# Side chains at a minibinder–thioredoxin interface

The target was thioredoxin from Actinomycetota.

Target sequence: MKNVTTDSFQADVLEADKAVLVDFWAEWCGPCRAVGPILEQIDGETDKLDVVKVNVDENPDLAMRYGITSIPAMKVFVGGEVKKELIGAKPKAALEADLAAFL

Starting minibinder sequence: SPEEEQEIRDLEYLKFRAKMFLQELRFYRDLVISEEIRRIFKRNARRMKKVSLKNPEKLKEVKAILKKIKTKLTPKTIDKMIEITKKIIQ

All structures and changes in binding described here were predicted by computation, and none was measured.

## The binding face of helix 1

The first candidate, Gln23Arg/Glu24Leu in binder helix 1, greatly underperformed the starting design in silico. Gln23 had rested against target Ser70 and Ile71 and hydrogen-bonded to the Ile71 backbone, while Glu24 had touched target Trp28. The candidate could not be placed reliably on the target, and neither mutation could be blamed alone. The starting design remained the template, meaning the best design so far, on which each candidate was built and against which it was judged.

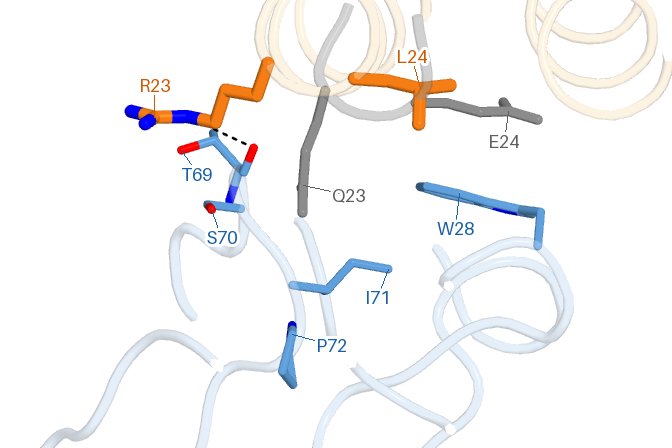
Gln23Arg/Glu24Leu near target Trp28, Ser70 and Ile71, with old side chains gray, new ones orange and target residues blue. Each close-up shows one of several predicted models, with close polar atoms joined by dashes; some don't hold up in repeat predictions, and the text doesn't count them.

Phe16Lys was predicted to weaken binding sharply. The binder's phenylalanine had covered a nonpolar patch formed by target Pro60, Ala63 and Met64. No dependable complex emerged with lysine, plausibly because burying a charge there would cost it its surrounding water and offer little in return.

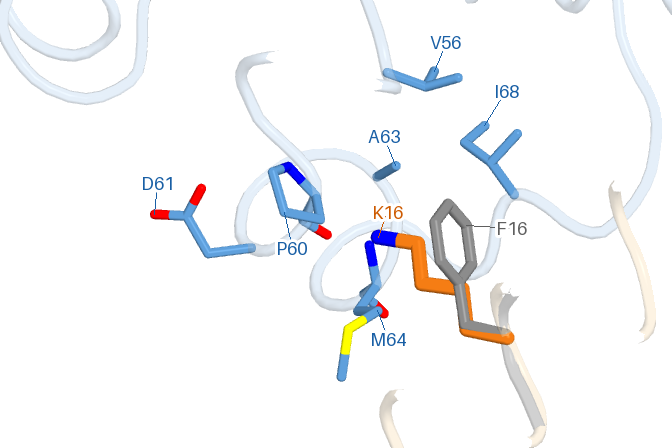
Phe16Lys laid onto the earlier design's pose, beside target Pro60, Ala63 and Met64.

With Arg17Glu, predicted affinity was much lower. Binder Arg17 had lain against target Asp57, forming a salt bridge and a hydrogen bond to its backbone. The new binding geometry was uncertain, but placing one carboxylate near another probably turned attraction into repulsion.

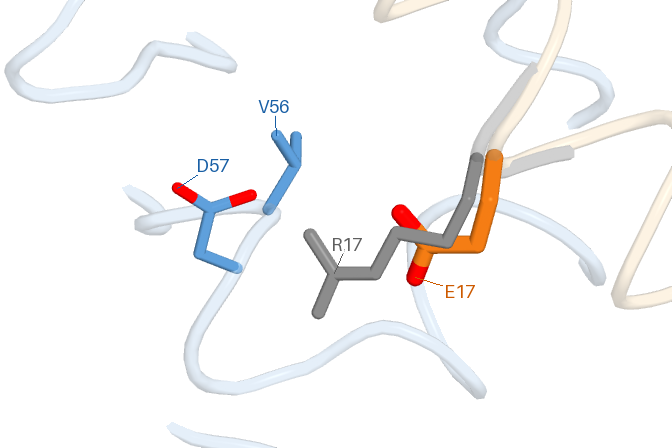
Arg17Glu beside target Val56 and Asp57.

## Around target Trp28 and Asp57

Glu24Ala was expected to enhance affinity greatly and became the template. Alanine touched target Trp28, as glutamate had. Binder Tyr13, Arg17 and Ile40 gained contacts with target Met64, Pro60 and Glu27, respectively, while target Asp57 lost its packing with Arg17 and its salt bridge with binder Arg47. A small, helix-favoring methyl group probably suited the tryptophan ring better than a longer, charged side chain.

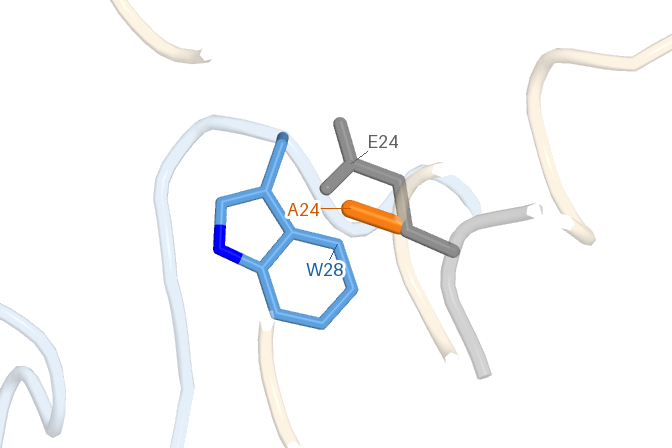
Glu24Ala beside target Trp28.

Gln23Phe was expected to be a far weaker binder than this new template. Phenylalanine lay against target Trp28, Ser70 and Ile71 but could not reproduce glutamine's hydrogen bonds to Ser70 and the Ile71 backbone. This suggested that the target loop needed a polar partner more than added bulk.

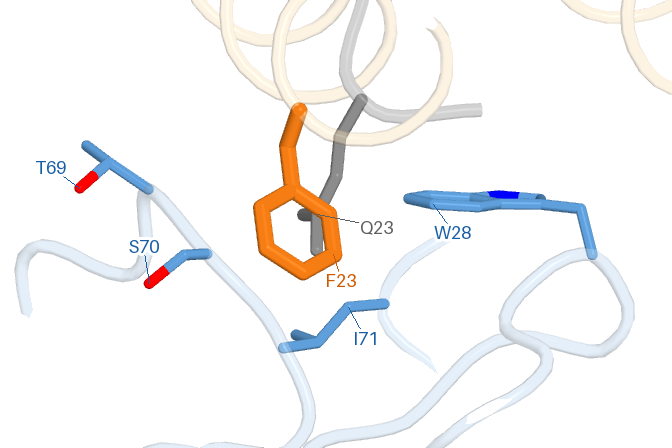
Gln23Phe among target Trp28, Ser70 and Ile71.

Met20Tyr/Phe27Ile underperformed in silico by a wide margin. Tyr20 kept methionine's contacts with target Trp28 and Thr69, reached Val56, Ala63 and Ile68, and hydrogen-bonded to the Ile68 backbone. Ile27 met target Trp28 in place of Gly30 and Pro31, and binder Phe16 left target Pro60. Crowding by tyrosine or the uncovering of Pro31 might have outweighed the added contacts.

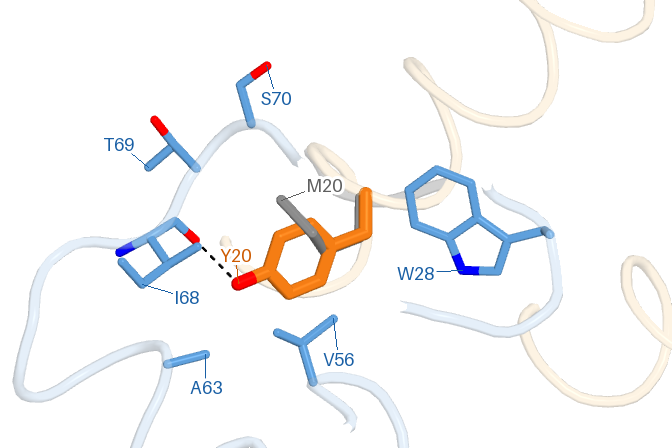
Met20Tyr among target Trp28, Val56, Ala63, Ile68 and Thr69.

Predicted affinity was lower for Arg17Tyr. The ring preserved contact with target Pro60, but the target Asp57 backbone lost its hydrogen bonds from binder positions 17 and 47. A new salt bridge between binder Glu36 and target Arg33 apparently did not compensate.

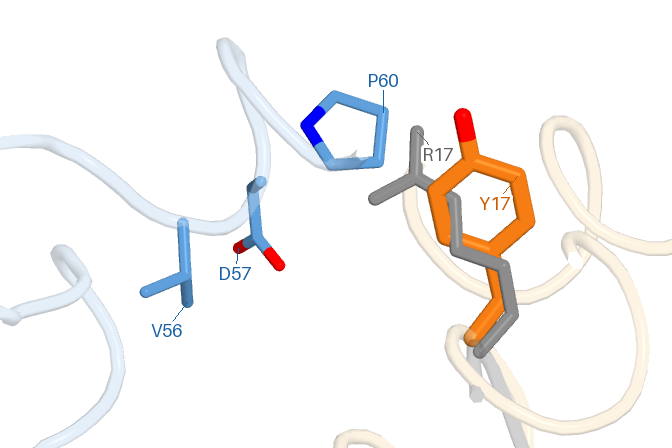
Arg17Tyr near target Val56, Asp57 and Pro60.

Met20Glu was expected to reduce affinity severely. Methionine had nestled against target Trp28 and Thr69, whereas the glutamate candidate had no reliable placement. The likely problem was a charge in a space suited to a flexible, nonpolar chain.

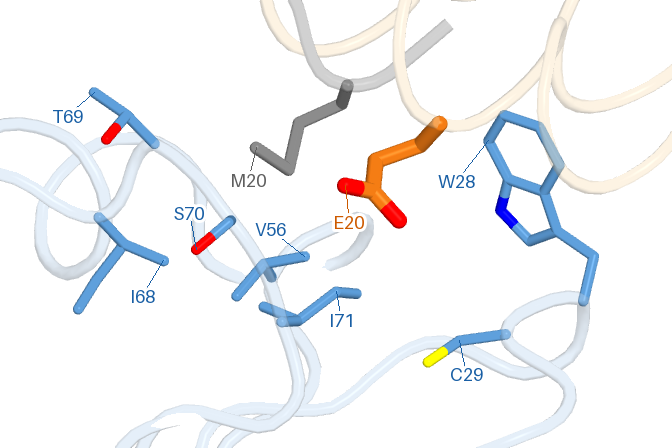
Met20Glu near target Trp28, Val56 and Thr69.

Ala24Pro/Tyr28Phe was predicted to weaken binding greatly. Pro24 still touched target Trp28, but binder Phe28, lacking tyrosine's hydroxyl, lost the hydrogen bond to the tryptophan's backbone and only grazed that residue. Proline also has no amide hydrogen with which to support a helix, so either mutation could have been costly.

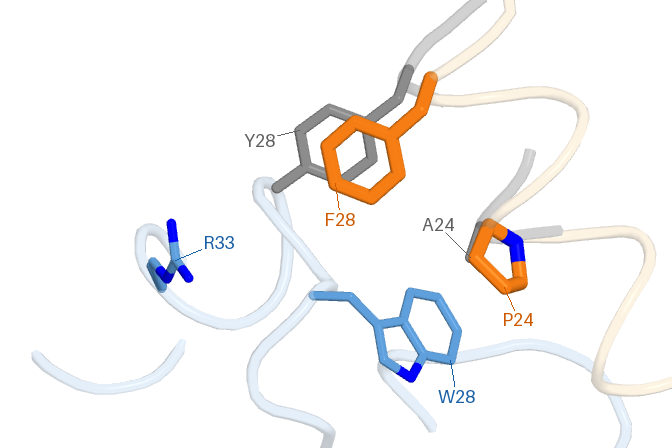
Ala24Pro/Tyr28Phe with target Trp28 and Arg33.

Arg17Trp left predicted affinity essentially unchanged and was not carried forward. Tryptophan gave up the hydrogen bond to the target Asp57 backbone but lay against both Asp57 and Pro60, while binder Arg47 exchanged its own bond to that backbone for a salt bridge with Asp57. These gains, absent with tyrosine, may have balanced the losses.

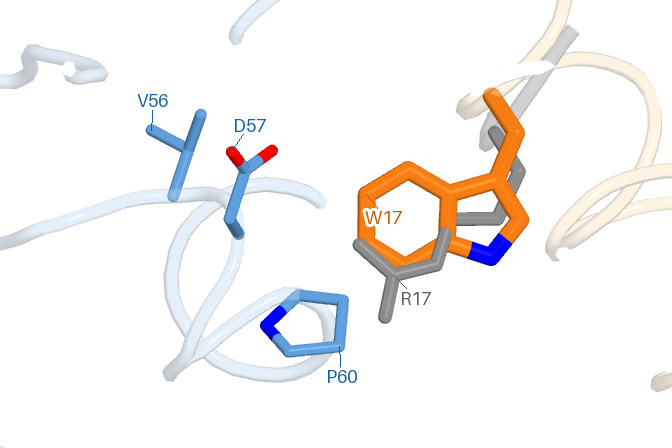
Arg17Trp near target Val56, Asp57 and Pro60.

Ala24Ser/Arg47Pro underperformed the template in silico. Serine maintained contact with target Trp28, but proline in binder helix 2 lost arginine's salt bridge to target Glu58 and hydrogen bond to the Asp57 backbone. Those losses, helix strain or serine's polarity could each have contributed.

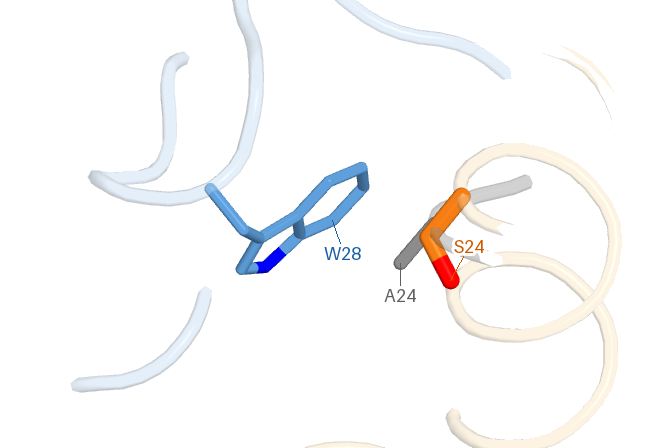
Ala24Ser beside target Trp28.

## The patch at target Pro60 and Met64

For Phe16Val, predicted affinity was far lower. Valine failed to reach target Pro60, Ala63 and Met64 and merely brushed Ile68 and Thr69. Neighboring binder Arg17 also lost its hold on target Asp57 and Pro60. Nonpolar character alone seemed insufficient without the ring's reach.

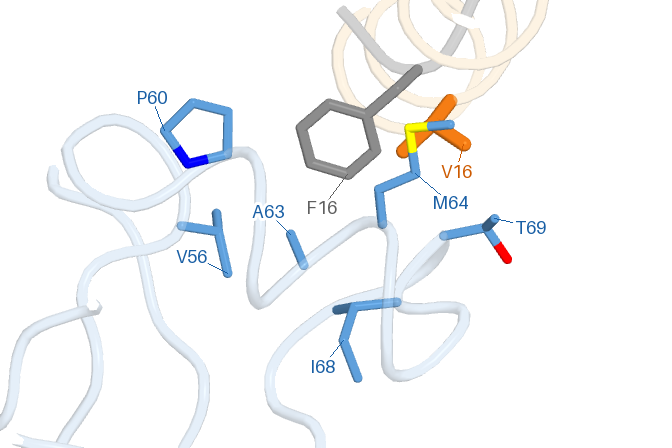
Phe16Val with target Pro60, Ala63, Met64, Ile68 and Thr69.

Glu12Ile was expected to reduce affinity. Both side chains at this helix 1 position only skimmed target Met64, so the contacts did not explain the result.

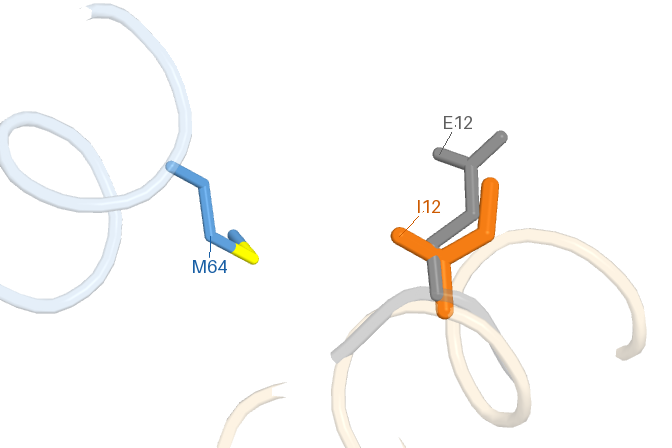
Glu12Ile beside target Met64.

## A binder loop, helix 2 and their neighbors

Thr74Asp outperformed the template in silico and was carried forward alongside Glu24Ala. Neither residue at this loop position made lasting contact with the target. A hydrogen bond appeared between binder Asn44 and target Asp57, so the benefit may have been indirect.

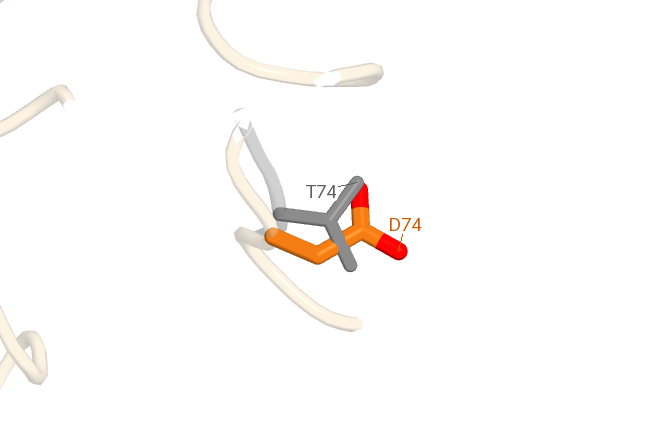
Thr74Asp, with no target residue close enough to be drawn.

Arg17Tyr/Asn44Gln was expected to be a weaker binder. Tyr17 again kept target Pro60 but lost the bond to the Asp57 backbone. The longer Gln44 lost asparagine's hydrogen bond to Asp57 and made only glancing contact with the target. Binder Arg47 gained a salt bridge to Asp57, which apparently fell short of replacing these bonds.

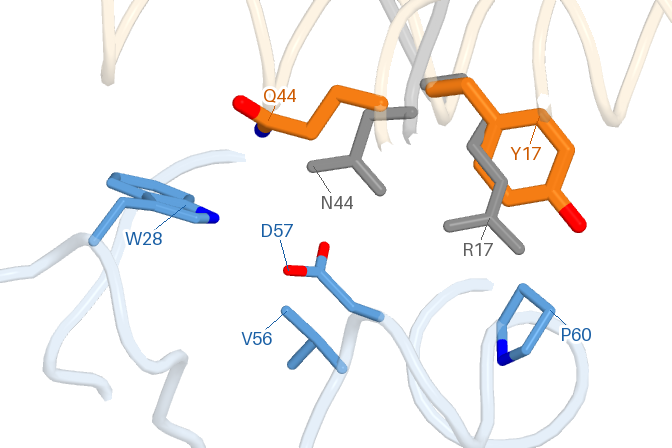
Arg17Tyr/Asn44Gln near target Trp28, Asp57 and Pro60.

Ile37Met performed on a par with the template in silico and was not retained. Methionine reached from helix 2 to rest on target Trp28, which isoleucine had scarcely met. Binder Phe27 meanwhile traded target Gly30 for Trp28 and Cys29. Fuller coverage of the tryptophan brought no evident advantage.

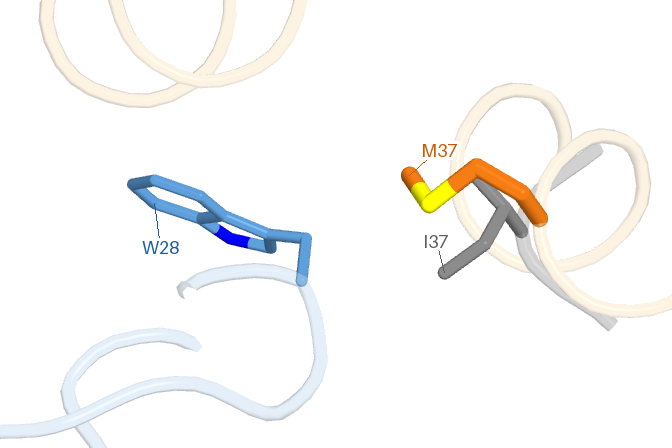
Ile37Met beside target Trp28.

## Helix 1 between target Pro31 and Pro60

Tyr13Thr/Phe27Met was predicted to strengthen binding, and both mutations entered the template. The smaller Thr13 retained target Pro60 but released Met64. Met27 contacted target Trp28, Cys29 and Pro31, where phenylalanine had covered Gly30 and Pro31, and binder Arg47 lost its polar links to target Asp57 and Glu58. Flexible methionine may have followed the surface more closely, but neither mutation was tested alone.

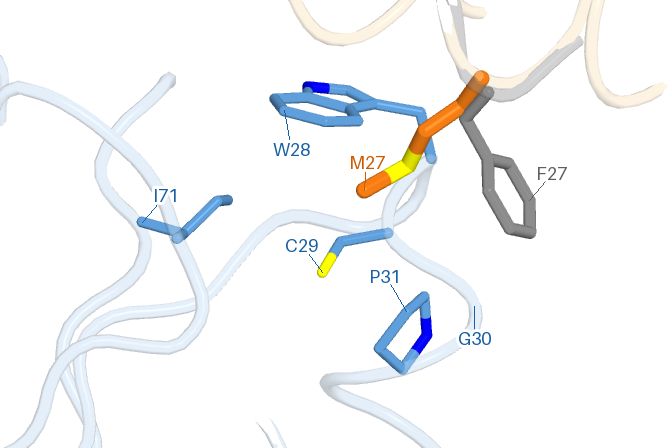
Phe27Met near target Trp28, Cys29, Gly30 and Pro31.

With Gln23Glu/Met27Ile, predicted affinity was lower. Both new residues touched only target Trp28. Glu23, which lacked glutamine's amide donor, lost target Ser70 and the hydrogen bond to the Ile71 backbone, while the shorter, branched Ile27 lost target Cys29 and Pro31. Either loss could have accounted for the decline.

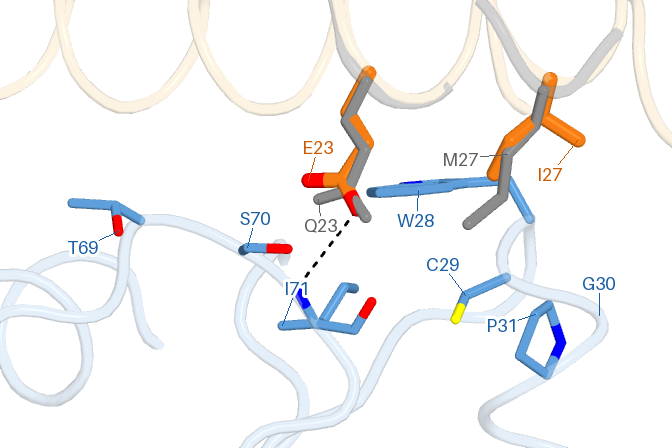
Gln23Glu/Met27Ile with target Trp28, Cys29, Pro31, Ser70 and Ile71.

Phe16Val, repeated on the current template, underperformed heavily in silico. Phenylalanine had spanned target Val56, Pro60, Ala63 and Met64, whereas valine reached only Met64. As before, the patch appeared to need a larger nonpolar side chain.

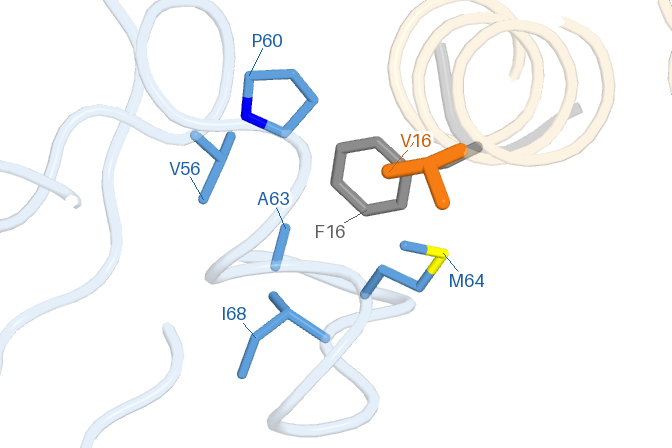
Phe16Val near target Val56, Pro60, Ala63 and Met64.

## The interface as a whole

The best design overall carried Tyr13Thr/Glu24Ala/Phe27Met/Thr74Asp, and its predicted affinity was far higher than that of the starting design. Its interface was modelled with confidence.

Its sequence: SPEEEQEIRDLETLKFRAKMFLQALRMYRDLVISEEIRRIFKRNARRMKKVSLKNPEKLKEVKAILKKIKTKLDPKTIDKMIEITKKIIQ

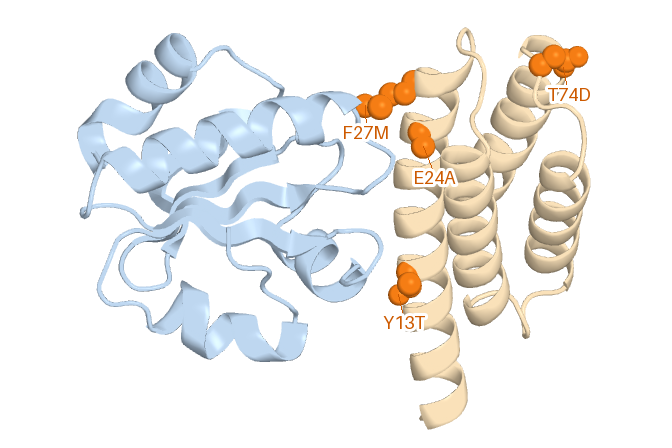
The whole final complex, with the target pale blue, the binder pale orange and side chains that differ from the start as orange spheres.

The predictions favored an interface carried mainly by binder helix 1, with a large nonpolar ring, Phe16, over target Val56, Pro60, Ala63 and Met64. Against target Trp28 they favored a flexible, nonpolar Met20 and a small, uncharged Ala24. Met27 beside target Pro31 and Thr13 beside target Pro60 were supported only as a pair.

Around these contacts, the favored designs offered hydrogen bonds to the target's backbone: binder Gln23 to target Ile71, binder Tyr28 to target Trp28, and binder Arg17 to target Asp57, although tryptophan served about equally at position 17. From helix 2, Ile40 lay against target Glu27 and Trp28, Arg43 paired with target Glu27, and Asn44 hydrogen-bonded to target Asp57. Aspartate was preferred at binder position 74 without any steady contact of its own.

The predictions argued against lysine or valine at binder position 16, glutamate at 17, 20 or 24, tyrosine at 17, phenylalanine at 23 and isoleucine at 12. Prolines within the helices and isoleucine at 27 were also disfavored, though only ever tested alongside other mutations.